The target is an SRPBCC domain-containing protein from Streptomyces.

Target sequence: MPEDTLQPHGFTVHRTYPATTQEVFDAFLAVYGPQPEEWVLESQLDLRPGGRWWLRFAPPGVEPFTEDRRLTVVDPPGLLRYTARIDAPGNPAYETDVTLELTATPDGQTRLALTQTGFPDSELARIFEENWPGVLELAAQRLA

Starting antibody Fv, numbered sequentially along each chain: VH: QVQLVQSGAEVKKPGESVKVSCKASGYTFNTNISHWVRQAPGQGLEWMGWISMVSGNPQYNEKFKGRVTITADKSTSTAYMELSSLRSEDTAVYYCARGFMYFDYWGQGTTVTVSS VL: DIQMTQSPSSLSASVGDRVTITCKASQNVYLFLAWYQQKPGKAPKLLISSASFLKSGVPSRFSGSGSGTDFTLTISSLQPEDFATYFCQQVFSYPLTFGQGTKVEIK

The predicted pose of the binder on its target:
């Protein structure tokens, strides 16, 4: 069917945090520095619309790869949007769109929704979908 | 669909070396890292190291004290693991595995028996 | 090195039983944990990544939970093909390490 061949590959992951939206927003950014995990080899962030967020990663079982992110919307505490150009060995570089949405709940918690789209195939999308929860857990531990 | 096919069983004497091959057929993005894992009889799984099928750069478990060498032939999508100075404790099934962070694809295993 | 300790080492169960296997890490591994199934004479098979992410083609009776240092694999209704050894694995830091395994046997 034509519609199937035109749909971009992507996903949304969700998480609820026992913290305010501003605290969650700050924790999400803090995962990447100033005291990141050993496998965050490079992290540079210019937090403004049009700013760059350069990252180089080497998690265990993964050859070093980069994400060159360009911030398109910076509206703390509730919204962050950026493009992410992913350049990993053995694959042509590709660009995805990421949207982070944070919504306060009536009981004082925060719902996070992270959507990433534009993957060239479903297996690449699946890899990121499987691994985003780990990044979101790193953020959660910073809130505790 | 990705399949990993390993070389056949080996019987060795202490002090010898063994070299096990692992050829991949099929391709996905997460087959660029080739891991080696061993399992002694009745025991658990032990990670030995990995190699990039793209760069040829290896990463080793320090436990093997330089006895293991992992290499790659990119043109045939084949990884190799060589274990030198074999001891009876090295008797195990040796697996290759591939994946991104997690081990999605496994070879059938190669039994290496070290006996005097 | 991060030590992964499974409980129990073995168990006997009947078809239809609910089976729970635990895995403890000696250090925080957050969600960077996998579960594998291994049948006699065969290679391990990845069931769950990122503590709870069920791999394609794995039956929904399998589930994973936990974070940090304490993790659980649950089989809600054991089937004949589920008699196997189960391993957890952390992928948070080098060296990558596995639990010692839990053998699930027919009662």

All structures and binding outcomes here are computed predictions, not measurements.

## Mutant 1

Problem: What do light-chain F32Y and K55W do to the starting design, our first template?

Solution: The mutant scores far below it. In the template, F32 rests against target G134 and L138, and K55 forms a salt bridge with target E130. Tryptophan cannot supply that charge, but without a reliable pose, neither substitution can be singled out.

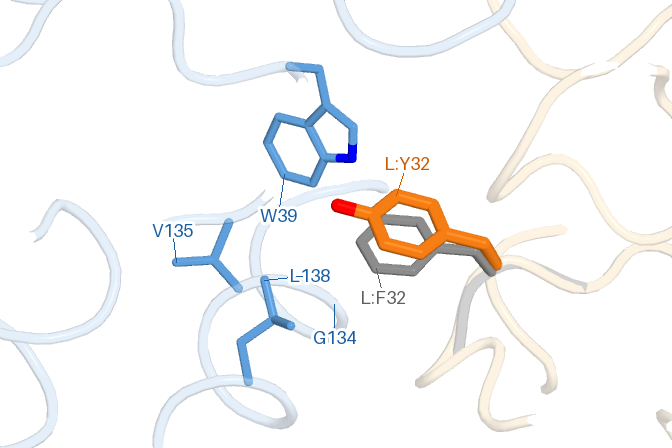
Light-chain F32Y overlaid on the template's pose, with the old side chain gray, the new one orange and target W39, G134, V135 and L138 blue. Here and below, any dashes link polar atoms that lie close in one sampled model; the description keeps to bonds found in a majority of the models.

## Mutant 2

Problem: How do light-chain L31P and K55L fare?

Solution: They come out far behind in the prediction. L31 lies against target P133, G134 and E137, while K55 pairs with target E130. Neither replacement keeps a consistent contact, and the hydrogen bond from heavy-chain T28 to target E123 also disappears.

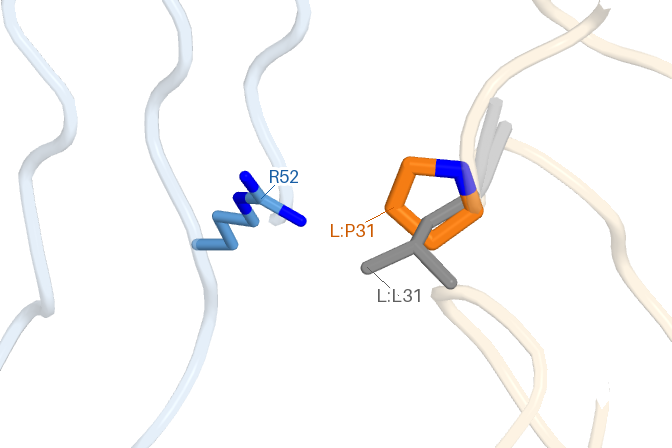
Light-chain L31P and target R52, with the old binder overlaid on the new pose.

## Mutant 3

Problem: What follows from heavy-chain F29L with light-chain F32A?

Solution: The score falls far below the template's. Leucine still reaches target N91 and L124, but alanine loses phenylalanine's hold on target G134 and L138, and the pose shifts. Light-chain 32 probably needs bulk.

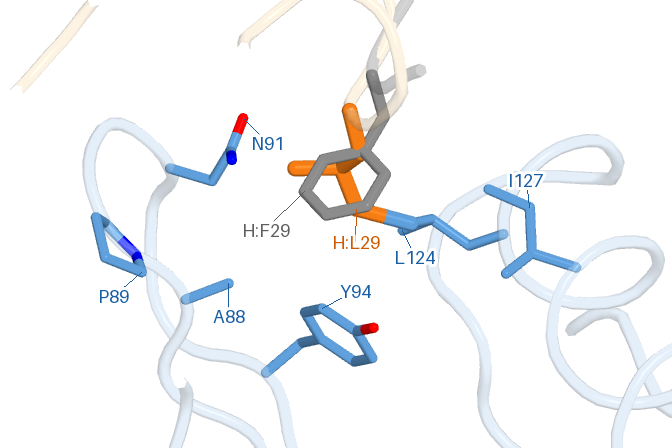
Heavy-chain F29L among target P89, N91, L124 and I127.

## Mutant 4

Problem: Do light-chain Y30G and F53Y change the prediction?

Solution: Hardly: the mutant scores level with the template, which stays. Glycine gives up most of tyrosine's contact with target E137, L138 and Q141. Y53 stops packing against target R126 but hydrogen-bonds to E129. The effects may cancel, or both may be small.

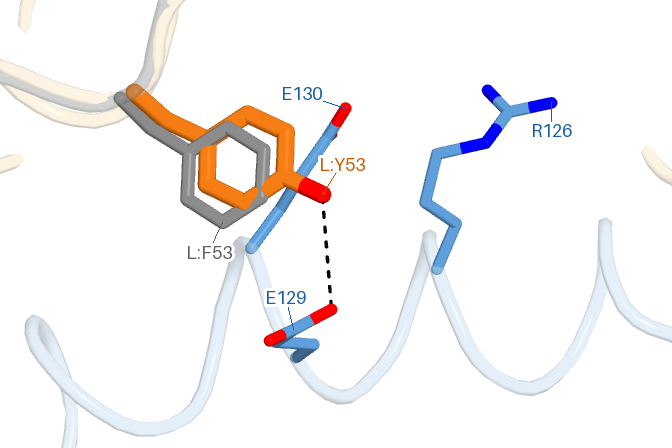
Light-chain F53Y beside target R126, E129 and E130.

## Mutant 5

Problem: What about heavy-chain F29Y and light-chain F32W, each in its chain's first CDR loop?

Solution: This pair comes out ahead in the prediction and becomes the template. Y29 keeps target N91 and L124 and adds P92, P120 and D121. W32 keeps target G134 and L138 and adds W39 and V135. Both larger side chains plausibly fill spare room, though their contributions cannot be separated.

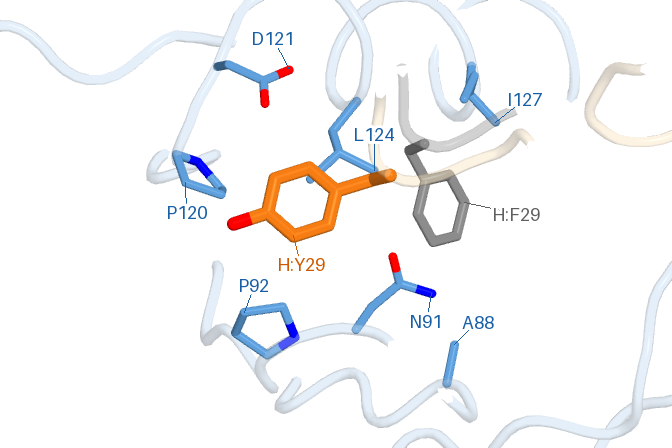
Heavy-chain F29Y with target N91, P92, P120, D121 and L124.

## Mutant 6

Problem: How do heavy-chain F100W and light-chain Y94V, in the two CDR3 loops, compare?

Solution: They score far below the template. F100 sits against hydrophobic target V62, F65 and I127, while Y94 covers target P60 and hydrogen-bonds to the G61 backbone. Tryptophan may be too large, or valine too short; the pose is too uncertain to tell.

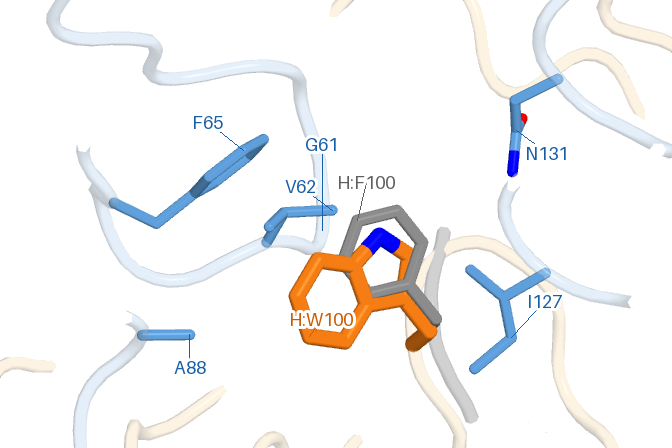
Heavy-chain F100W near target V62, F65 and I127.

## Mutant 7

Problem: Where do heavy-chain S52V and light-chain S93T land?

Solution: Far behind in the prediction, with no dependable pose. Valine lacks the hydroxyl that S52 offers target E63. Since S93 only grazes target P60, that lost hydrogen bond is the likelier cause.

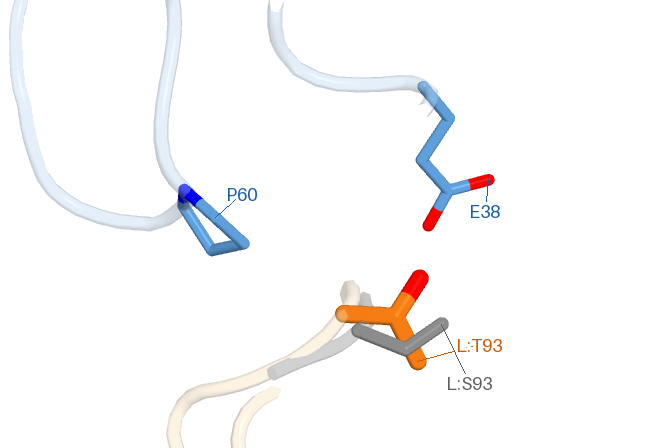
Light-chain S93T near target E38 and P60.

## Mutant 8

Problem: What happens with heavy-chain N32Y and light-chain F92I?

Solution: The mutant scores far below the template. Y32, like the asparagine before it, merely brushes target P89 and N91. F92 packs against target W39 and bonds to it through its backbone; isoleucine does neither. Light-chain W32 also loses target L138, so the F92 ring may support this whole patch.

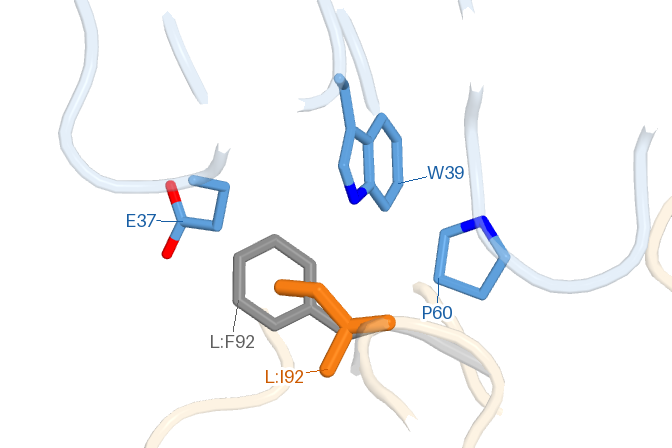
Light-chain F92I with target E37, W39 and P60.

## Mutant 9

Problem: What is the effect of light-chain K55R and Y94I?

Solution: The prediction puts them far behind. Arginine keeps the salt bridge to target E130 but approaches the likewise positive target R126. Isoleucine loses tyrosine's hydrogen bond to target G61 and most contact with P60. Charge repulsion and lost packing could both contribute.

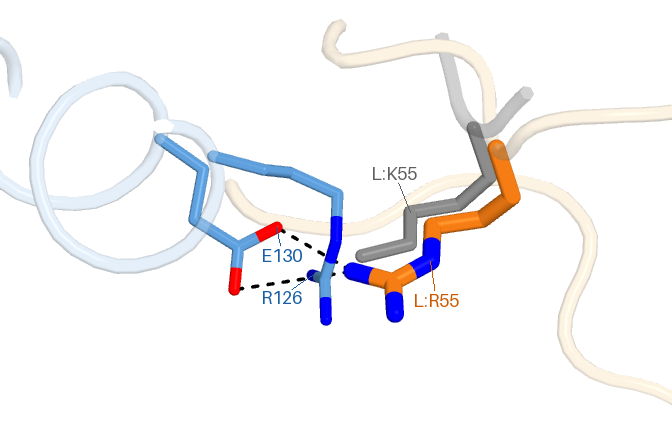
Light-chain K55R beside target R126 and E130.

## Mutant 10

Problem: How does heavy-chain Y27N perform alongside the light-chain framework substitution S49F?

Solution: The pair scores far below the template. Asparagine loses Y27's hydrogen bond to target N91. F49 replaces serine's hydrogen bond to target E130 with simple packing, probably a poor trade beside a charged group.

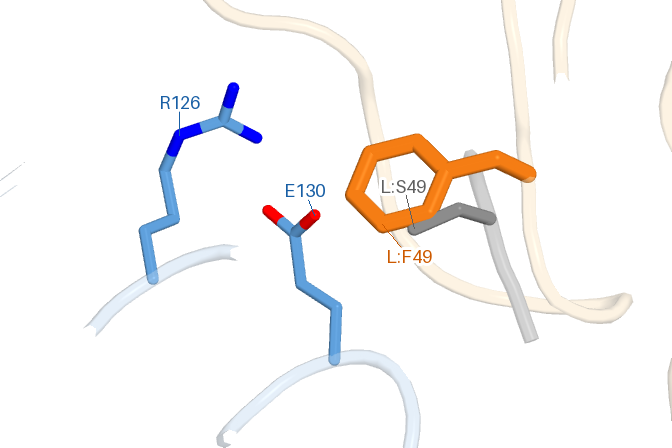
Light-chain S49F near target R126 and E130.

## Mutant 11

Problem: What do light-chain Y30A and L31A do in CDR-L1?

Solution: They come out behind in the prediction. A30 still meets target E137 and L138, although it loses Q141. A31 only skims target P133 and G134, where leucine sits snugly. Since mutant 4 tolerates glycine at 30, L31A is the stronger suspect.

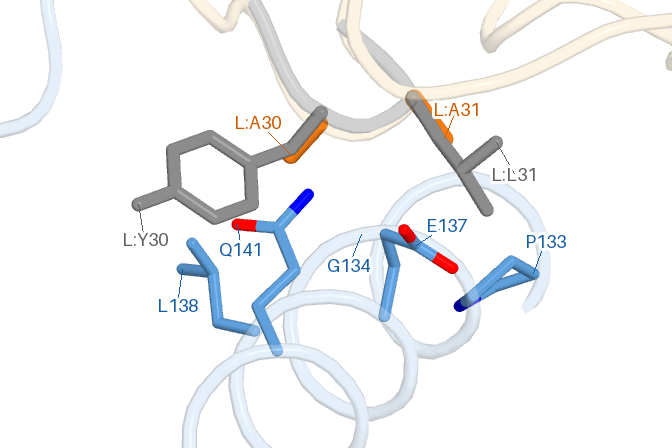
Light-chain Y30A and L31A with target P133, G134, E137, L138 and Q141.

## Mutant 12

Problem: How does the model treat heavy-chain S55L with light-chain K55D?

Solution: It scores them far below the template and finds no trustworthy pose. Leucine cannot reproduce serine's hydrogen bond to target E63, and aspartate puts a negative charge where lysine pairs with target E130. Either could be costly.

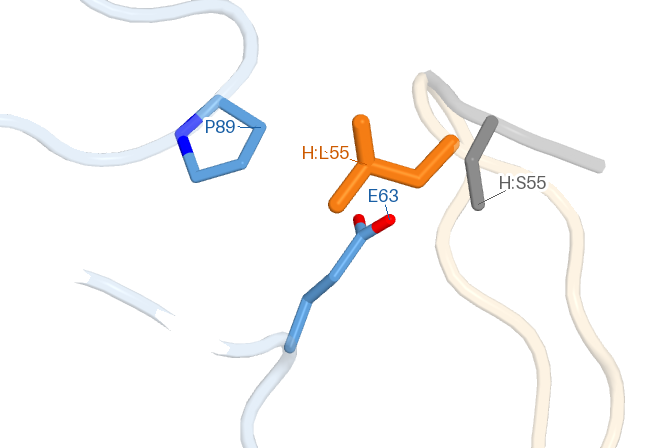
Heavy-chain S55L overlaid on the template's pose, near target E63 and P89.

## Mutant 13

Problem: What if light-chain S49F is paired with heavy-chain Y102Q?

Solution: This mutant finishes far behind in the prediction. Glutamine loses only Y102's faint contact with target N131, while F49 again forfeits the hydrogen bond to target E130. The shared substitution with mutant 10 points toward S49F, without isolating it.

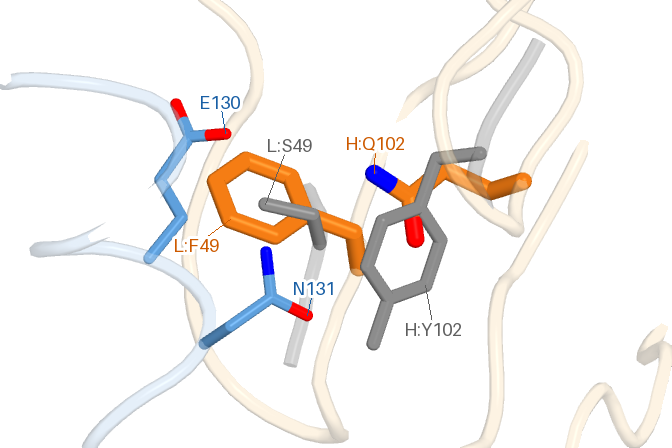
Light-chain S49F and heavy-chain Y102Q near target E130 and N131.

## Mutant 14

Problem: What comes of heavy-chain F100Y with light-chain Y30A?

Solution: The mutant scores above the template and replaces it. Y100 keeps target V62 and I127 but loses F65, and A30 retains only target L138. Elsewhere, heavy-chain M101 gains a backbone hydrogen bond to target G61, and light-chain F53 reaches target P133. That bond also appears in mutant 11, so the contacts do not clearly explain the gain.

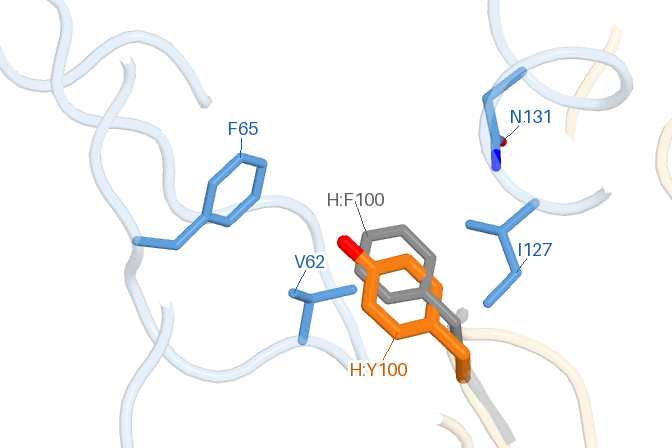
Heavy-chain F100Y among target V62, F65, I127 and N131.

## Mutant 15

Problem: How do heavy-chain I33R and the light-chain reversion W32F fare?

Solution: They score far below the template. R33, like isoleucine, has only glancing contact around target G61 and E63. W32 hydrogen-bonds to target N131 and covers G134, V135 and L138, whereas phenylalanine keeps only G134. This suggests tryptophan matters, though arginine may share responsibility.

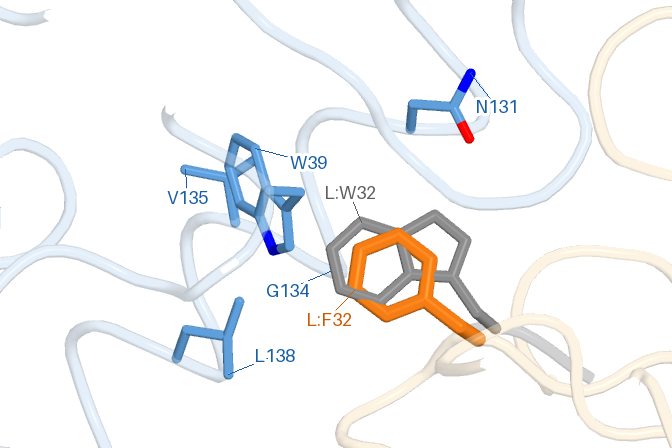
Light-chain W32F with target W39, N131, G134, V135 and L138.

## Mutant 16

Problem: What do heavy-chain T28S and N30S change?

Solution: The prediction is about even, so the template stays. T28 leans on target E123, and N30 just grazes target I127. Both serines hydrogen-bond to E123, yet bring no evident benefit, perhaps because water competes for this glutamate.

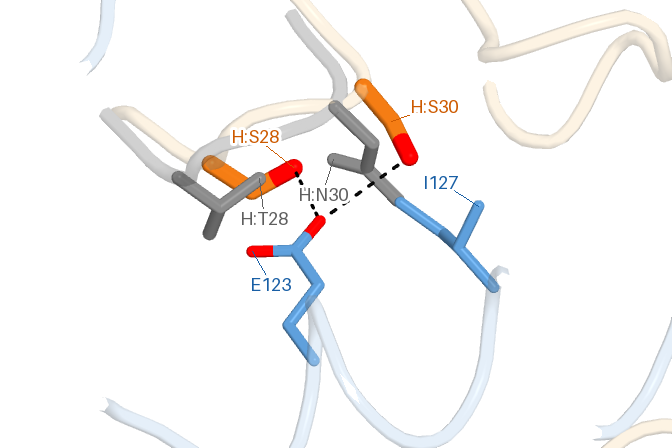
Heavy-chain T28S and N30S near target E123 and I127.

## The resulting design

Mutant 14 is the best overall, carrying heavy-chain F29Y and F100Y with light-chain Y30A and F32W. It scores far above the starting design, with a confidently predicted interface.

Final sequences: VH: QVQLVQSGAEVKKPGESVKVSCKASGYTYNTNISHWVRQAPGQGLEWMGWISMVSGNPQYNEKFKGRVTITADKSTSTAYMELSSLRSEDTAVYYCARGYMYFDYWGQGTTVTVSS VL: DIQMTQSPSSLSASVGDRVTITCKASQNVALWLAWYQQKPGKAPKLLISSASFLKSGVPSRFSGSGSGTDFTLTISSLQPEDFATYFCQQVFSYPLTFGQGTKVEIK

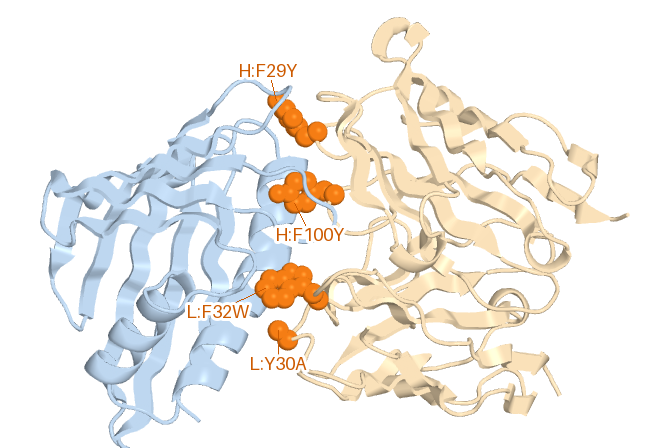
The final complex, with the target pale blue, the binder pale orange and side chains that differ from the start as orange spheres.

## What this target wants

The predictions favor aromatic rings at key packing sites: tryptophan at light-chain 32 against target N131, G134, V135 and L138, tyrosine at heavy-chain 29 against target N91, D121 and L124, and tyrosine at heavy-chain 100 against target V62 and I127. They also favor keeping light-chain L31 on the target helix at P133, F92 near target L138, and Y94 on the target loop at P60 and G61.

Two target glutamates call for polar partners. E63 takes hydrogen bonds from heavy-chain S52 and S55, while E130 takes them from light-chain S49 and S50 and pairs with light-chain K55. Light-chain 30, by contrast, can be small.

The predictions disfavor hydrophobic replacements for light-chain S49 or heavy-chain S52 and S55, any tested replacement of light-chain K55, and smaller side chains at light-chain 31, 32, 92 or 94. Because every mutant carries two substitutions, these single-position preferences remain inferences.